# Mutating a nanobody against a DUF1488 family protein

Target, a DUF1488 family protein: MIQTFEQTIDGQPLRFCASLGEGETKHRVIISRMDSAETLVVFDAAGLLGALKADMAPPDQLIADAIRKAVDEGLIERALDTGAIQNATL

Starting nanobody, numbered sequentially along the chain: EVQLQASGGGLVQAGGSLRLSCAASGSIFDLLLTAWYRQSPGKERELVAKSEGGTTMYADSVKGRFTISNDAAKNTVDLQMNSLKPEDTAVYYCNAAAYIYGPDGSYAEQVWGQGTQVTVSS

Backbone model:
């Protein structure tokens, strides 16, 4: 499952994809640039409690929560500034 | 110590086919987002195909001719290239967001493979 969203960075509207993993990675949300393979943020379940929470939430809600957290915490800007994937937890 | 290794390049006649393979090694145990790029002499590197969350995307110039696919058992991503044209001549690079075992737990890192040359003669 994939959602797209836009965020203005340095006056430029940039477009991103947020995708939920499949199979063994269904507890992971990946945020990337829309038109490249550049990966910016990876959210993963932290420990057993995090995995149980992810299993009970609807896929769309997990993606939406990941986008909101990435935007609110400035993770996308940090990834662009550092050139490194930001690893975070939901 | 983490690496992606692209292979399968070579010389082929126009209209032919090649299959590229990109294999993960070292501490990589999962490939989260995978892609193939190519670079022709004198041009910038361009995205050819991307696989993310079960969705695939292709550059317009290769749609219908190229197919990206993953093999989780081998931890590889492949690019099947059919109906090759001289314009497809380039060095092909794989790229992935890779999940890596680290001393303080697992983390994701963006990793590039070494290139493999594809030459399509007319």
């Amino acid at each position: 499952m994939i959602q797209t969203f836009e965020q203005t960075i340095d006056g430029q509207p940039l477009r991103f994809c947020a995708s939920l993993g499949e199979g063994e990675t269904k507890h992971r949300v990946i945020i990337s640039r829309m038109d490249s393979a550049e990966t910016l943020v990876v959210f993963d379940a932290a420990g057993l409690l995090g995995a149980l929470k992810a299993d009970m939430a609807p896929p769309d809600q997990l993606i939406a929560d990941a986008i909101r957290k990435a935007v609110d915490e400035g993770l996308i800007e940090r990834a662009l500034d550092t050139g490194a994937i930001q690893n975070a937890t939901l | 110590e983490v690496q992606l290794q692209a292979s399968g390049g070579g010389l082929v006649q126009a209209g032919g086919s090649l299959r590229l393979s990109c294999a993960a090694s070292g501490s990589i145990f999962d490939l989260l987002l995978t892609a193939w790029y190519r670079q022709s002499p004198g041009k910038e590197r361009e995205l050819v195909a991307k696989s993310e969350g079960g969705t695939t995307m292709y550059a317009d110039s290769v749609k219908g001719r190229f197919t990206i696919s993953n093999d989780a058992a081998k931890n590889t991503v492949d690019l099947q290239m059919n109906s090759l044209k001289p314009e497809d001549t380039a060095v092909y690079y794989c790229n992935a967001a890779a999940y890596i075992y680290g001393p303080d737990g697992s983390y994701a890192e963006q990793v590039w493979g070494q290139g493999t040359q594809v030459t399509v003669s007319s």

All structures and binding outcomes here are computed by a prediction model rather than measured.

## 1. What does Asp30Gln/Asn95Leu do to the starting nanobody?

The pair is predicted to weaken binding sharply. The nanobody's Asp30, in CDR1, forms a salt bridge with the target's Arg28, while Asn95, at the base of CDR3, only grazes the target's Ala37. After the mutations, the model cannot place the nanobody reliably. Glutamine lacks the charge for that bridge, but the greasy leucine could also be responsible. The starting design remains the incumbent, the best so far.

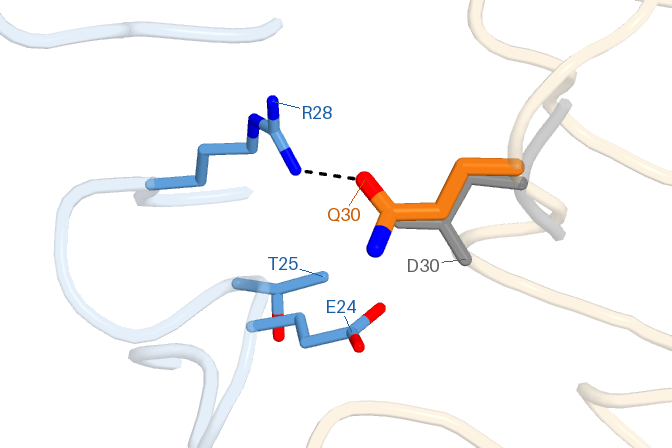
Asp30Gln near the target's Glu24, Thr25 and Arg28, with the old side chain gray, the new one orange and target residues blue. Only one of the repeated predictions is pictured each time, with dashes for its possible hydrogen bonds; a bond that most other predictions lack is treated as absent in the text.

## 2. How does Lys50Asp/Gly53Tyr fare in CDR2?

Predicted binding is greatly reduced, and the incumbent stays. Lys50 hydrogen bonds to the target's Ser32 and to the backbone of Arg33 and Ser36, while Gly53 skims its Met1, Ser19, Leu20 and Glu22. The variant has no dependable binding position. Aspartate cannot replace lysine as a hydrogen bond donor, and tyrosine may be too large for a glycine's space.

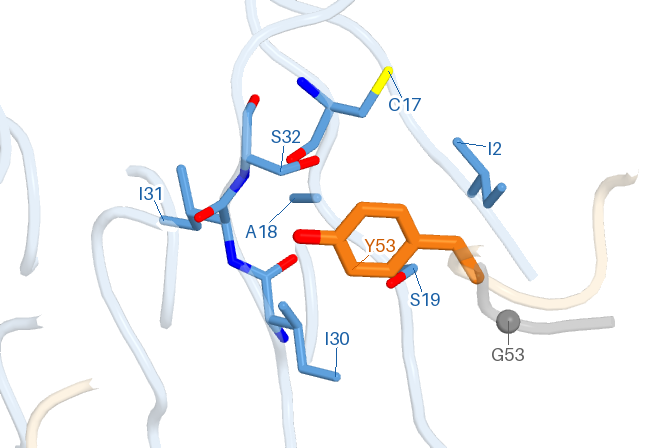
Gly53Tyr laid onto the earlier pose, near the target's Ile2, Cys17 to Ser19 and Ile30 to Ser32.

## 3. What happens with Leu32His?

The calculation strongly disfavors it. Leu32, in CDR1, rests against the target's Ile30 and Val42, a hydrophobic patch well suited to leucine. With histidine, the predicted complex becomes uncertain. Since this is the only mutation, a polar, flat ring seems a poor replacement for the branched hydrocarbon, and Leu32 is retained.

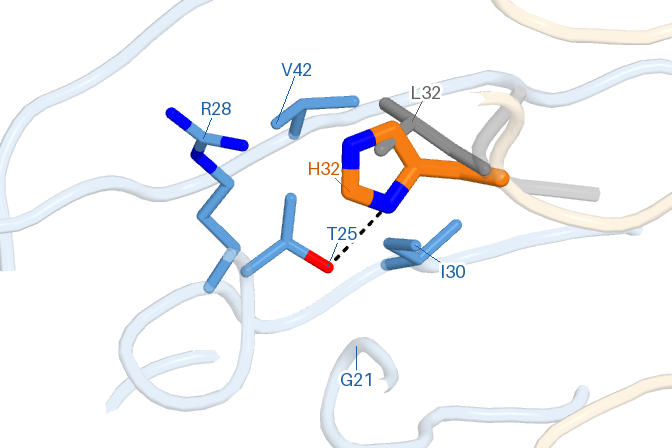
Leu32His with the target's Gly21, Thr25, Arg28, Ile30 and Val42.

## 4. Where does Phe29Tyr/Asp30Ser rank?

It ranks far below the incumbent in predicted binding and is dropped. In CDR1, Phe29 brushes the target's Arg28 and Asp30 pairs with its positive charge, but the variant finds no convincing placement. Serine gives up that pairing, while tyrosine adds a hydroxyl to a ring that may help support the loop. Either could account for the loss.

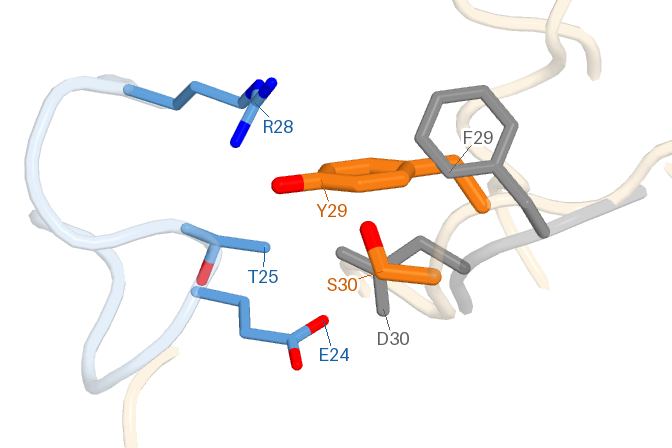
Phe29Tyr/Asp30Ser beside the target's Glu24, Thr25 and Arg28.

## 5. What comes of Leu33His/Gly53Ser?

This variant is less likely to bind, by the model, so the incumbent holds. Leu33 in CDR1 lies against the target's Ala37, whereas His33 hydrogen bonds to its Thr39. In CDR2, Ser53 loses even the faint contacts that glycine had.

The whole nanobody shifts. Its Glu52 gains contact with the target's Ala37 and a hydrogen bond to Thr39, and its Met57 meets the target's Ser36. However, Leu32 leaves the target's Val42, and framework Tyr37 loses both its packing and its hydrogen bond at the target's Ala37. The new contacts apparently do not repay those losses.

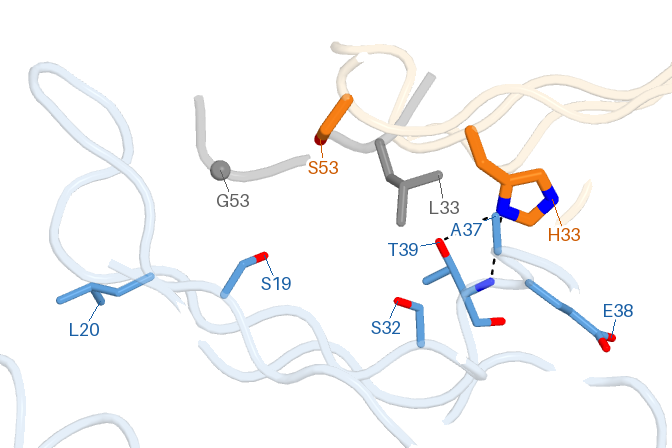
Leu33His/Gly53Ser among the target's Ser19, Leu20, Ser32 and Ala37 to Thr39.

## 6. What is the effect of Leu33Asp/Ala35Leu in CDR1?

Predicted binding falls steeply, and neither mutation is kept. Both original residues face the target's Ala37, Leu33 firmly and Ala35 only lightly, and the model is unsure where the variant sits. Aspartate would put a charge beside a methyl group, and leucine at position 35 may crowd the same spot.

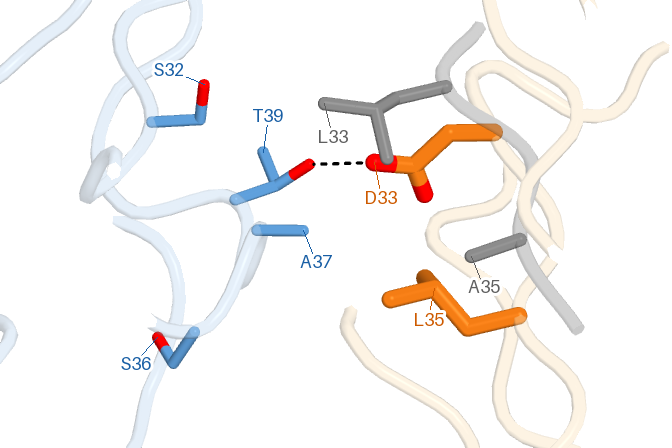
Leu33Asp/Ala35Leu near the target's Ser32, Ser36, Ala37 and Thr39.

## 7. How does the model respond to Ile28Ser?

It predicts much weaker binding, so Ile28 stays. This CDR1 residue has no consistent contact with the target, yet serine leaves the nanobody without a reliable placement. The contacts do not explain this result. Perhaps the hydrophobic isoleucine helps hold the loop in shape.

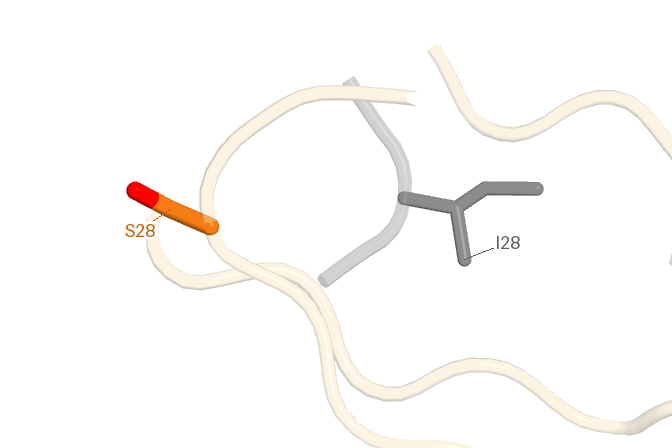
Ile28Ser laid onto the earlier pose, with no target residue near enough to draw.

## 8. What does Leu32Trp/Asn95Leu bring?

The variant ranks much lower in predicted binding and is set aside. Leu32 covers the target's Ile30 and Val42, and Asn95 just reaches its Ala37, but the mutated complex is too uncertain to read. Tryptophan is hydrophobic, though possibly too bulky here. Asn95Leu also features in step 1, so it cannot be cleared of blame.

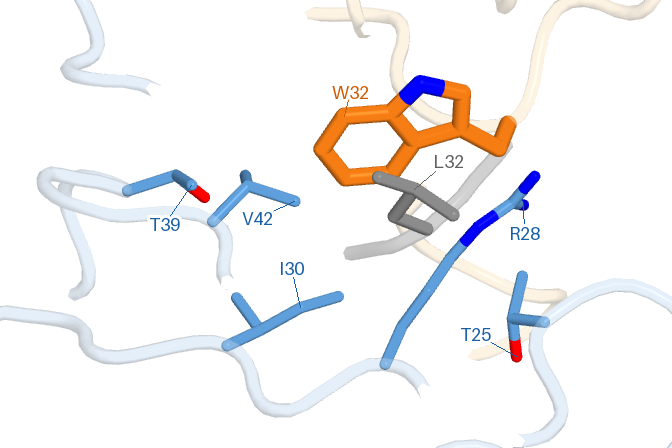
Leu32Trp with the target's Thr25, Arg28, Ile30, Thr39 and Val42.

## 9. How does Tyr99Phe compare in CDR3?

It is predicted to strengthen binding and becomes the incumbent. Tyr99 leans on the target's Arg28 and hydrogen bonds to its Asp44. Phenylalanine keeps the arginine contact and gives up the hydrogen bond. Elsewhere, the nanobody's Asp30 settles against the target's Thr25, and Gly53 gains a backbone-to-backbone hydrogen bond with the target's Met1.

The hydroxyl is evidently dispensable. Its bond may not repay the cost of shedding water, or its removal may let the nanobody seat itself better.

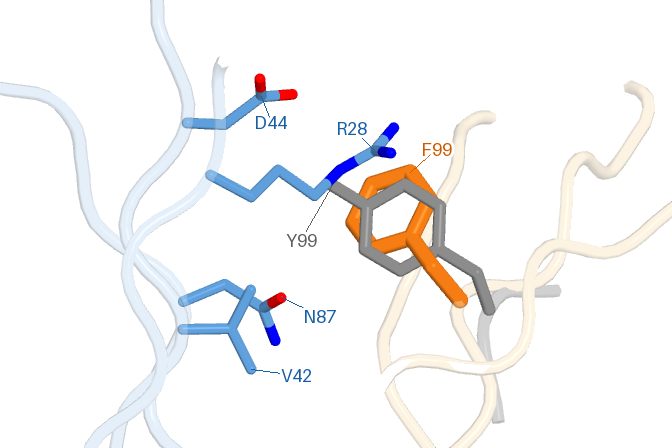
Tyr99Phe beside the target's Arg28, Val42, Asp44 and Asn87.

## 10. What follows from Asp30Glu/Phe99Pro?

Binding is predicted to weaken greatly, leaving the Phe99 design in place. In that incumbent, Asp30 lies against the target's Thr25 and Phe99 against its Arg28, while the variant has no trustworthy pose. Proline removes the ring's broad surface and constrains the CDR3 backbone, a plausible cause, although the longer glutamate may also fit poorly.

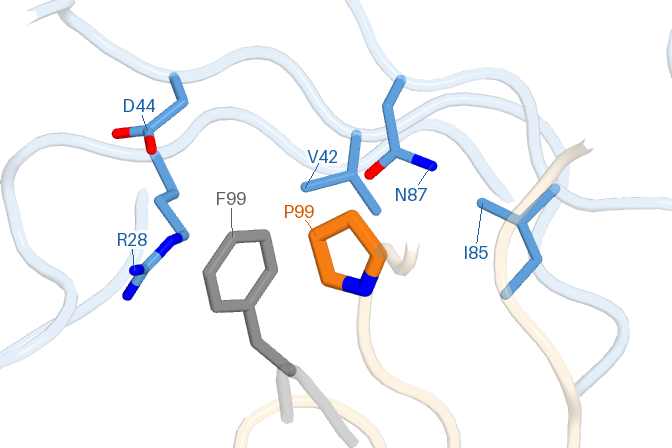
Phe99Pro laid onto the earlier pose, near the target's Arg28, Val42, Asp44, Ile85 and Asn87.

## 11. How is Leu33Tyr/Lys50Met received?

The calculation disfavors it heavily, and the incumbent stands. Both original side chains touch the target's Ala37, and Lys50 also hydrogen bonds to the backbone of its Arg33 and Ser36. The model cannot settle on a complex for the variant. Methionine has much of lysine's reach but lacks its amino group, and tyrosine may overfill the space at position 33.

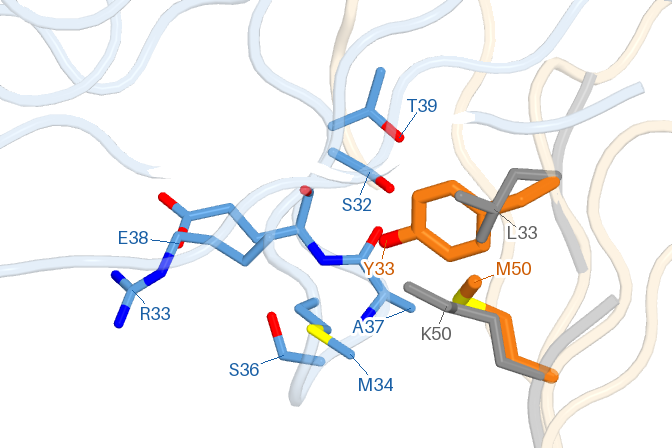
Leu33Tyr/Lys50Met laid onto the earlier pose, near the target's Ser32 to Met34 and Ser36 to Thr39.

## 12. What does Glu52Met/Thr55Tyr do in CDR2?

Predicted binding is improved, and both mutations are carried forward. Glu52 touches the target's Ile2 and Ser19 and hydrogen bonds to Ser19 and Ser32. Met52 instead nestles against the target's Cys17, Ala18 and Ile30. Tyr55 keeps threonine's contact with the target's Ile2, while the bond between Gly53 and the target's Met1 disappears.

A flexible nonpolar chain may suit these strands better than a partly buried charge, and tyrosine offers a wider face to the isoleucine. Neither mutation is tested alone, so the credit belongs to the pair.

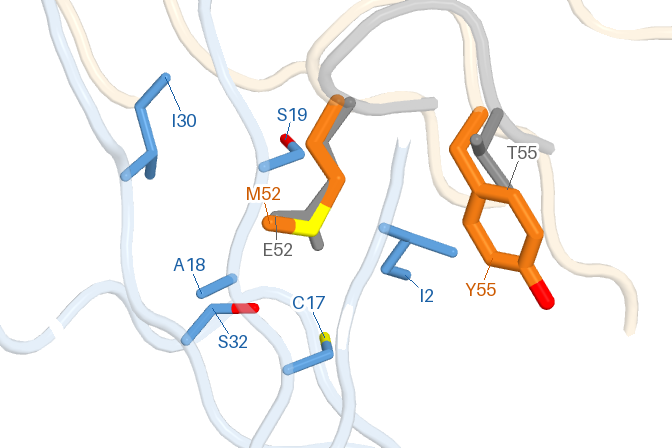
Glu52Met/Thr55Tyr with the target's Ile2, Cys17 to Ser19, Ile30 and Ser32.

## 13. Where does Tyr101Trp/Tyr107Phe land?

It lands far below the incumbent in predicted binding and is discarded. In CDR3, Tyr101 hydrogen bonds to the target's Arg28, whereas Trp101 makes no lasting contact. Position 107 grazes the target's Asn87 with either ring. The lost bond is the visible difference, but the mutations could also alter the loop's shape.

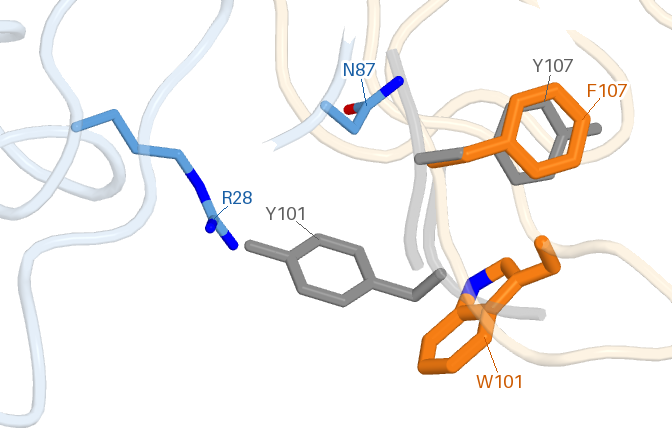
Tyr101Trp/Tyr107Phe near the target's Arg28 and Asn87.

## 14. What difference does Leu31Phe make?

The nanobody is much less likely to bind, by the model, so leucine stays. Leu31 in CDR1 has no regular contact with the target, and Phe31 merely brushes its Thr25. That hardly explains so large a drop, though the ring might disturb neighboring Leu32 and Leu33.

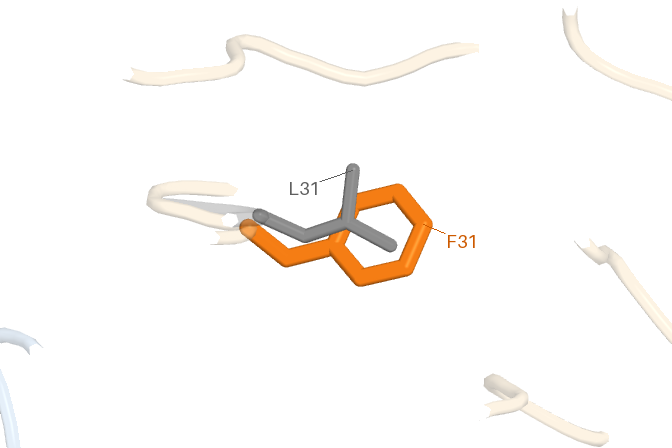
Leu31Phe, with no target residue near enough to draw.

## 15. What happens with Pro103Asp?

Predicted binding is essentially unchanged, and the incumbent keeps its proline. Neither residue at this CDR3 position holds a contact with the target. The site probably faces solvent, where a charge costs little and gains little.

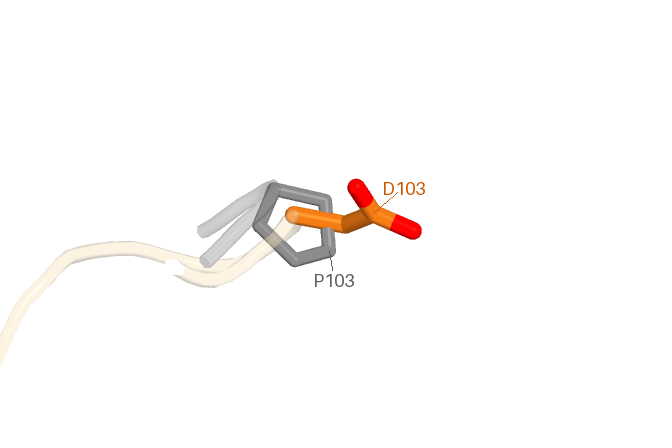
Pro103Asp, with no target residue close enough to show.

## 16. How does Ala97Val/Phe99Val fare in CDR3?

The calculation favors it, making it the new incumbent. Ala97 touches the target's Thr39, and Val97 reaches Ile30 and Ile85 as well. Phe99 lies against the target's Arg28 and Val42, while the smaller Val99 keeps only Arg28.

Nearby contacts rearrange. The nanobody's Leu33 takes up the target's Ile30 as Met52 leaves it, Ser106 replaces Tyr101 in hydrogen bonding to the target's Arg28, and Gln110 loses a hydrogen bond to the target's Thr39. Val97 plausibly fills a hydrophobic gap, though its contribution cannot be separated from that of Val99.

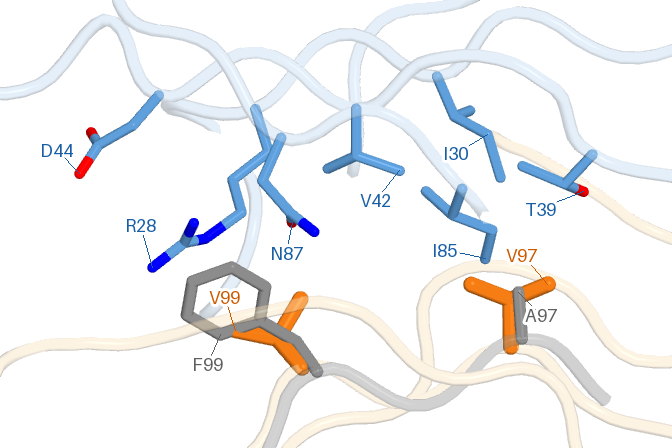
Ala97Val/Phe99Val among the target's Arg28, Ile30, Thr39, Val42, Asp44, Ile85 and Asn87.

## 17. What comes of Leu32Tyr?

It is predicted to weaken binding severely and is not adopted. Leu32 now fits against the target's Thr25, Ile30 and Val42, and tyrosine leaves the placement in doubt. Together with the histidine and tryptophan results, this suggests a site that suits a compact aliphatic side chain better than a ring.

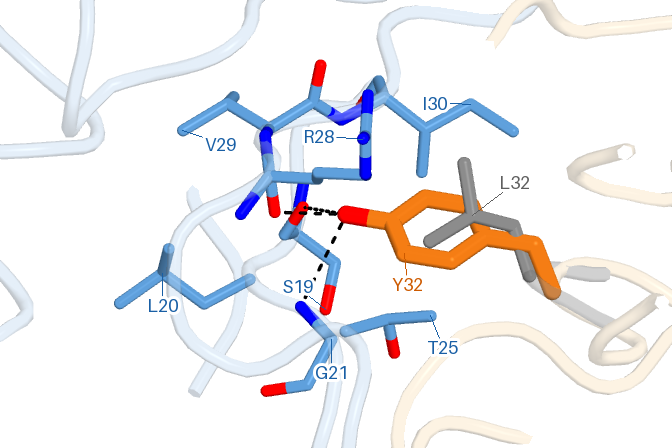
Leu32Tyr near the target's Ser19 to Gly21, Thr25 and Arg28 to Ile30.

## 18. How does Lys50Asn compare?

Predicted binding is sharply reduced, so lysine remains. Lys50 hydrogen bonds to the target's Ser32 and the backbone of Arg33 and Ser36, and rests on Ala37. With asparagine, no credible complex emerges. Asparagine can donate hydrogen bonds, but it is short and neutral. Given the aspartate and methionine variants too, the site probably needs a long side chain with a positive tip.

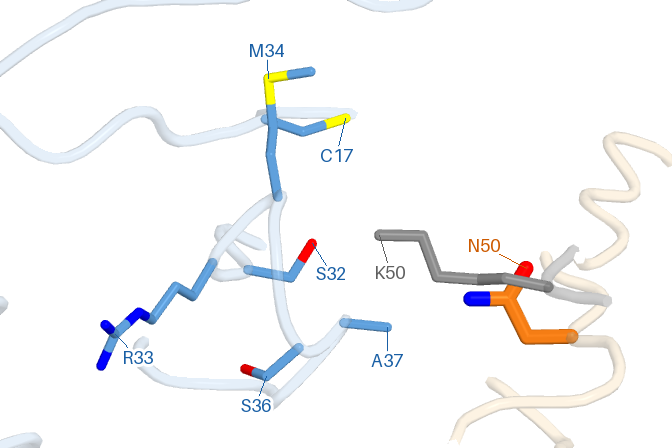
Lys50Asn with the target's Cys17, Ser32 to Met34, Ser36 and Ala37.

## What does this target want from a binder?

The best design comes from step 16 and differs from the start by Glu52Met/Thr55Tyr/Ala97Val/Tyr99Val. It ranks far higher in predicted binding, and the model is confident in its interface.

Final nanobody: EVQLQASGGGLVQAGGSLRLSCAASGSIFDLLLTAWYRQSPGKERELVAKSMGGYTMYADSVKGRFTISNDAAKNTVDLQMNSLKPEDTAVYYCNAVAVIYGPDGSYAEQVWGQGTQVTVSS

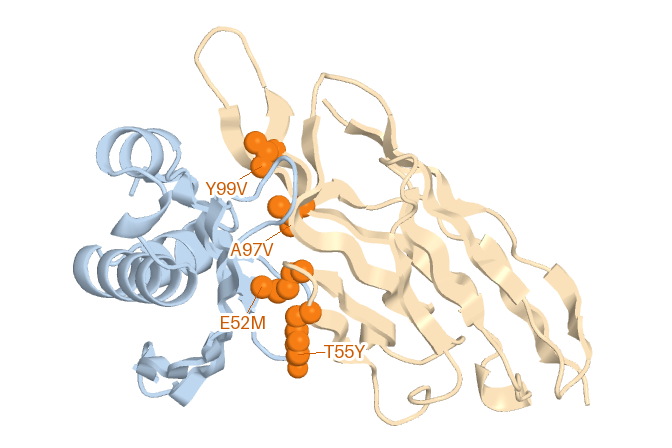
The whole final complex, with the target pale blue, the nanobody pale orange and the side chains that differ from the start as orange spheres.

The predictions favor aliphatic side chains over the target's hydrophobic patch of Ile30, Val42 and Ile85, supplied by the nanobody's Leu32, Leu33, Val97 and Ala108. They also favor Met52 and Tyr55 as a pair, against the target's Cys17, Ala18 and Ile2. At position 99, a nonpolar side chain beside the target's Arg28 is enough, without a bond to Asp44.

Among polar contacts, the clearest preference is for Lys50 reaching the target's Ser32 and adjoining loop. The final model also has hydrogen bonds from the nanobody's Tyr37 to the target's Ala37, Gln110 to Ala37 and Thr39, Gly54 to Glu22, Ser106 to Arg28 and Ala108 to Asn87, though none is tested by mutating that residue.

The calculations argue against rings at position 32, against replacing Lys50, and against Ile28Ser or Leu31Phe, even though those sites hardly meet the target. Mutations at Asp30 and Leu33 also rank lower, but always with a partner, so the case for preserving them is less certain.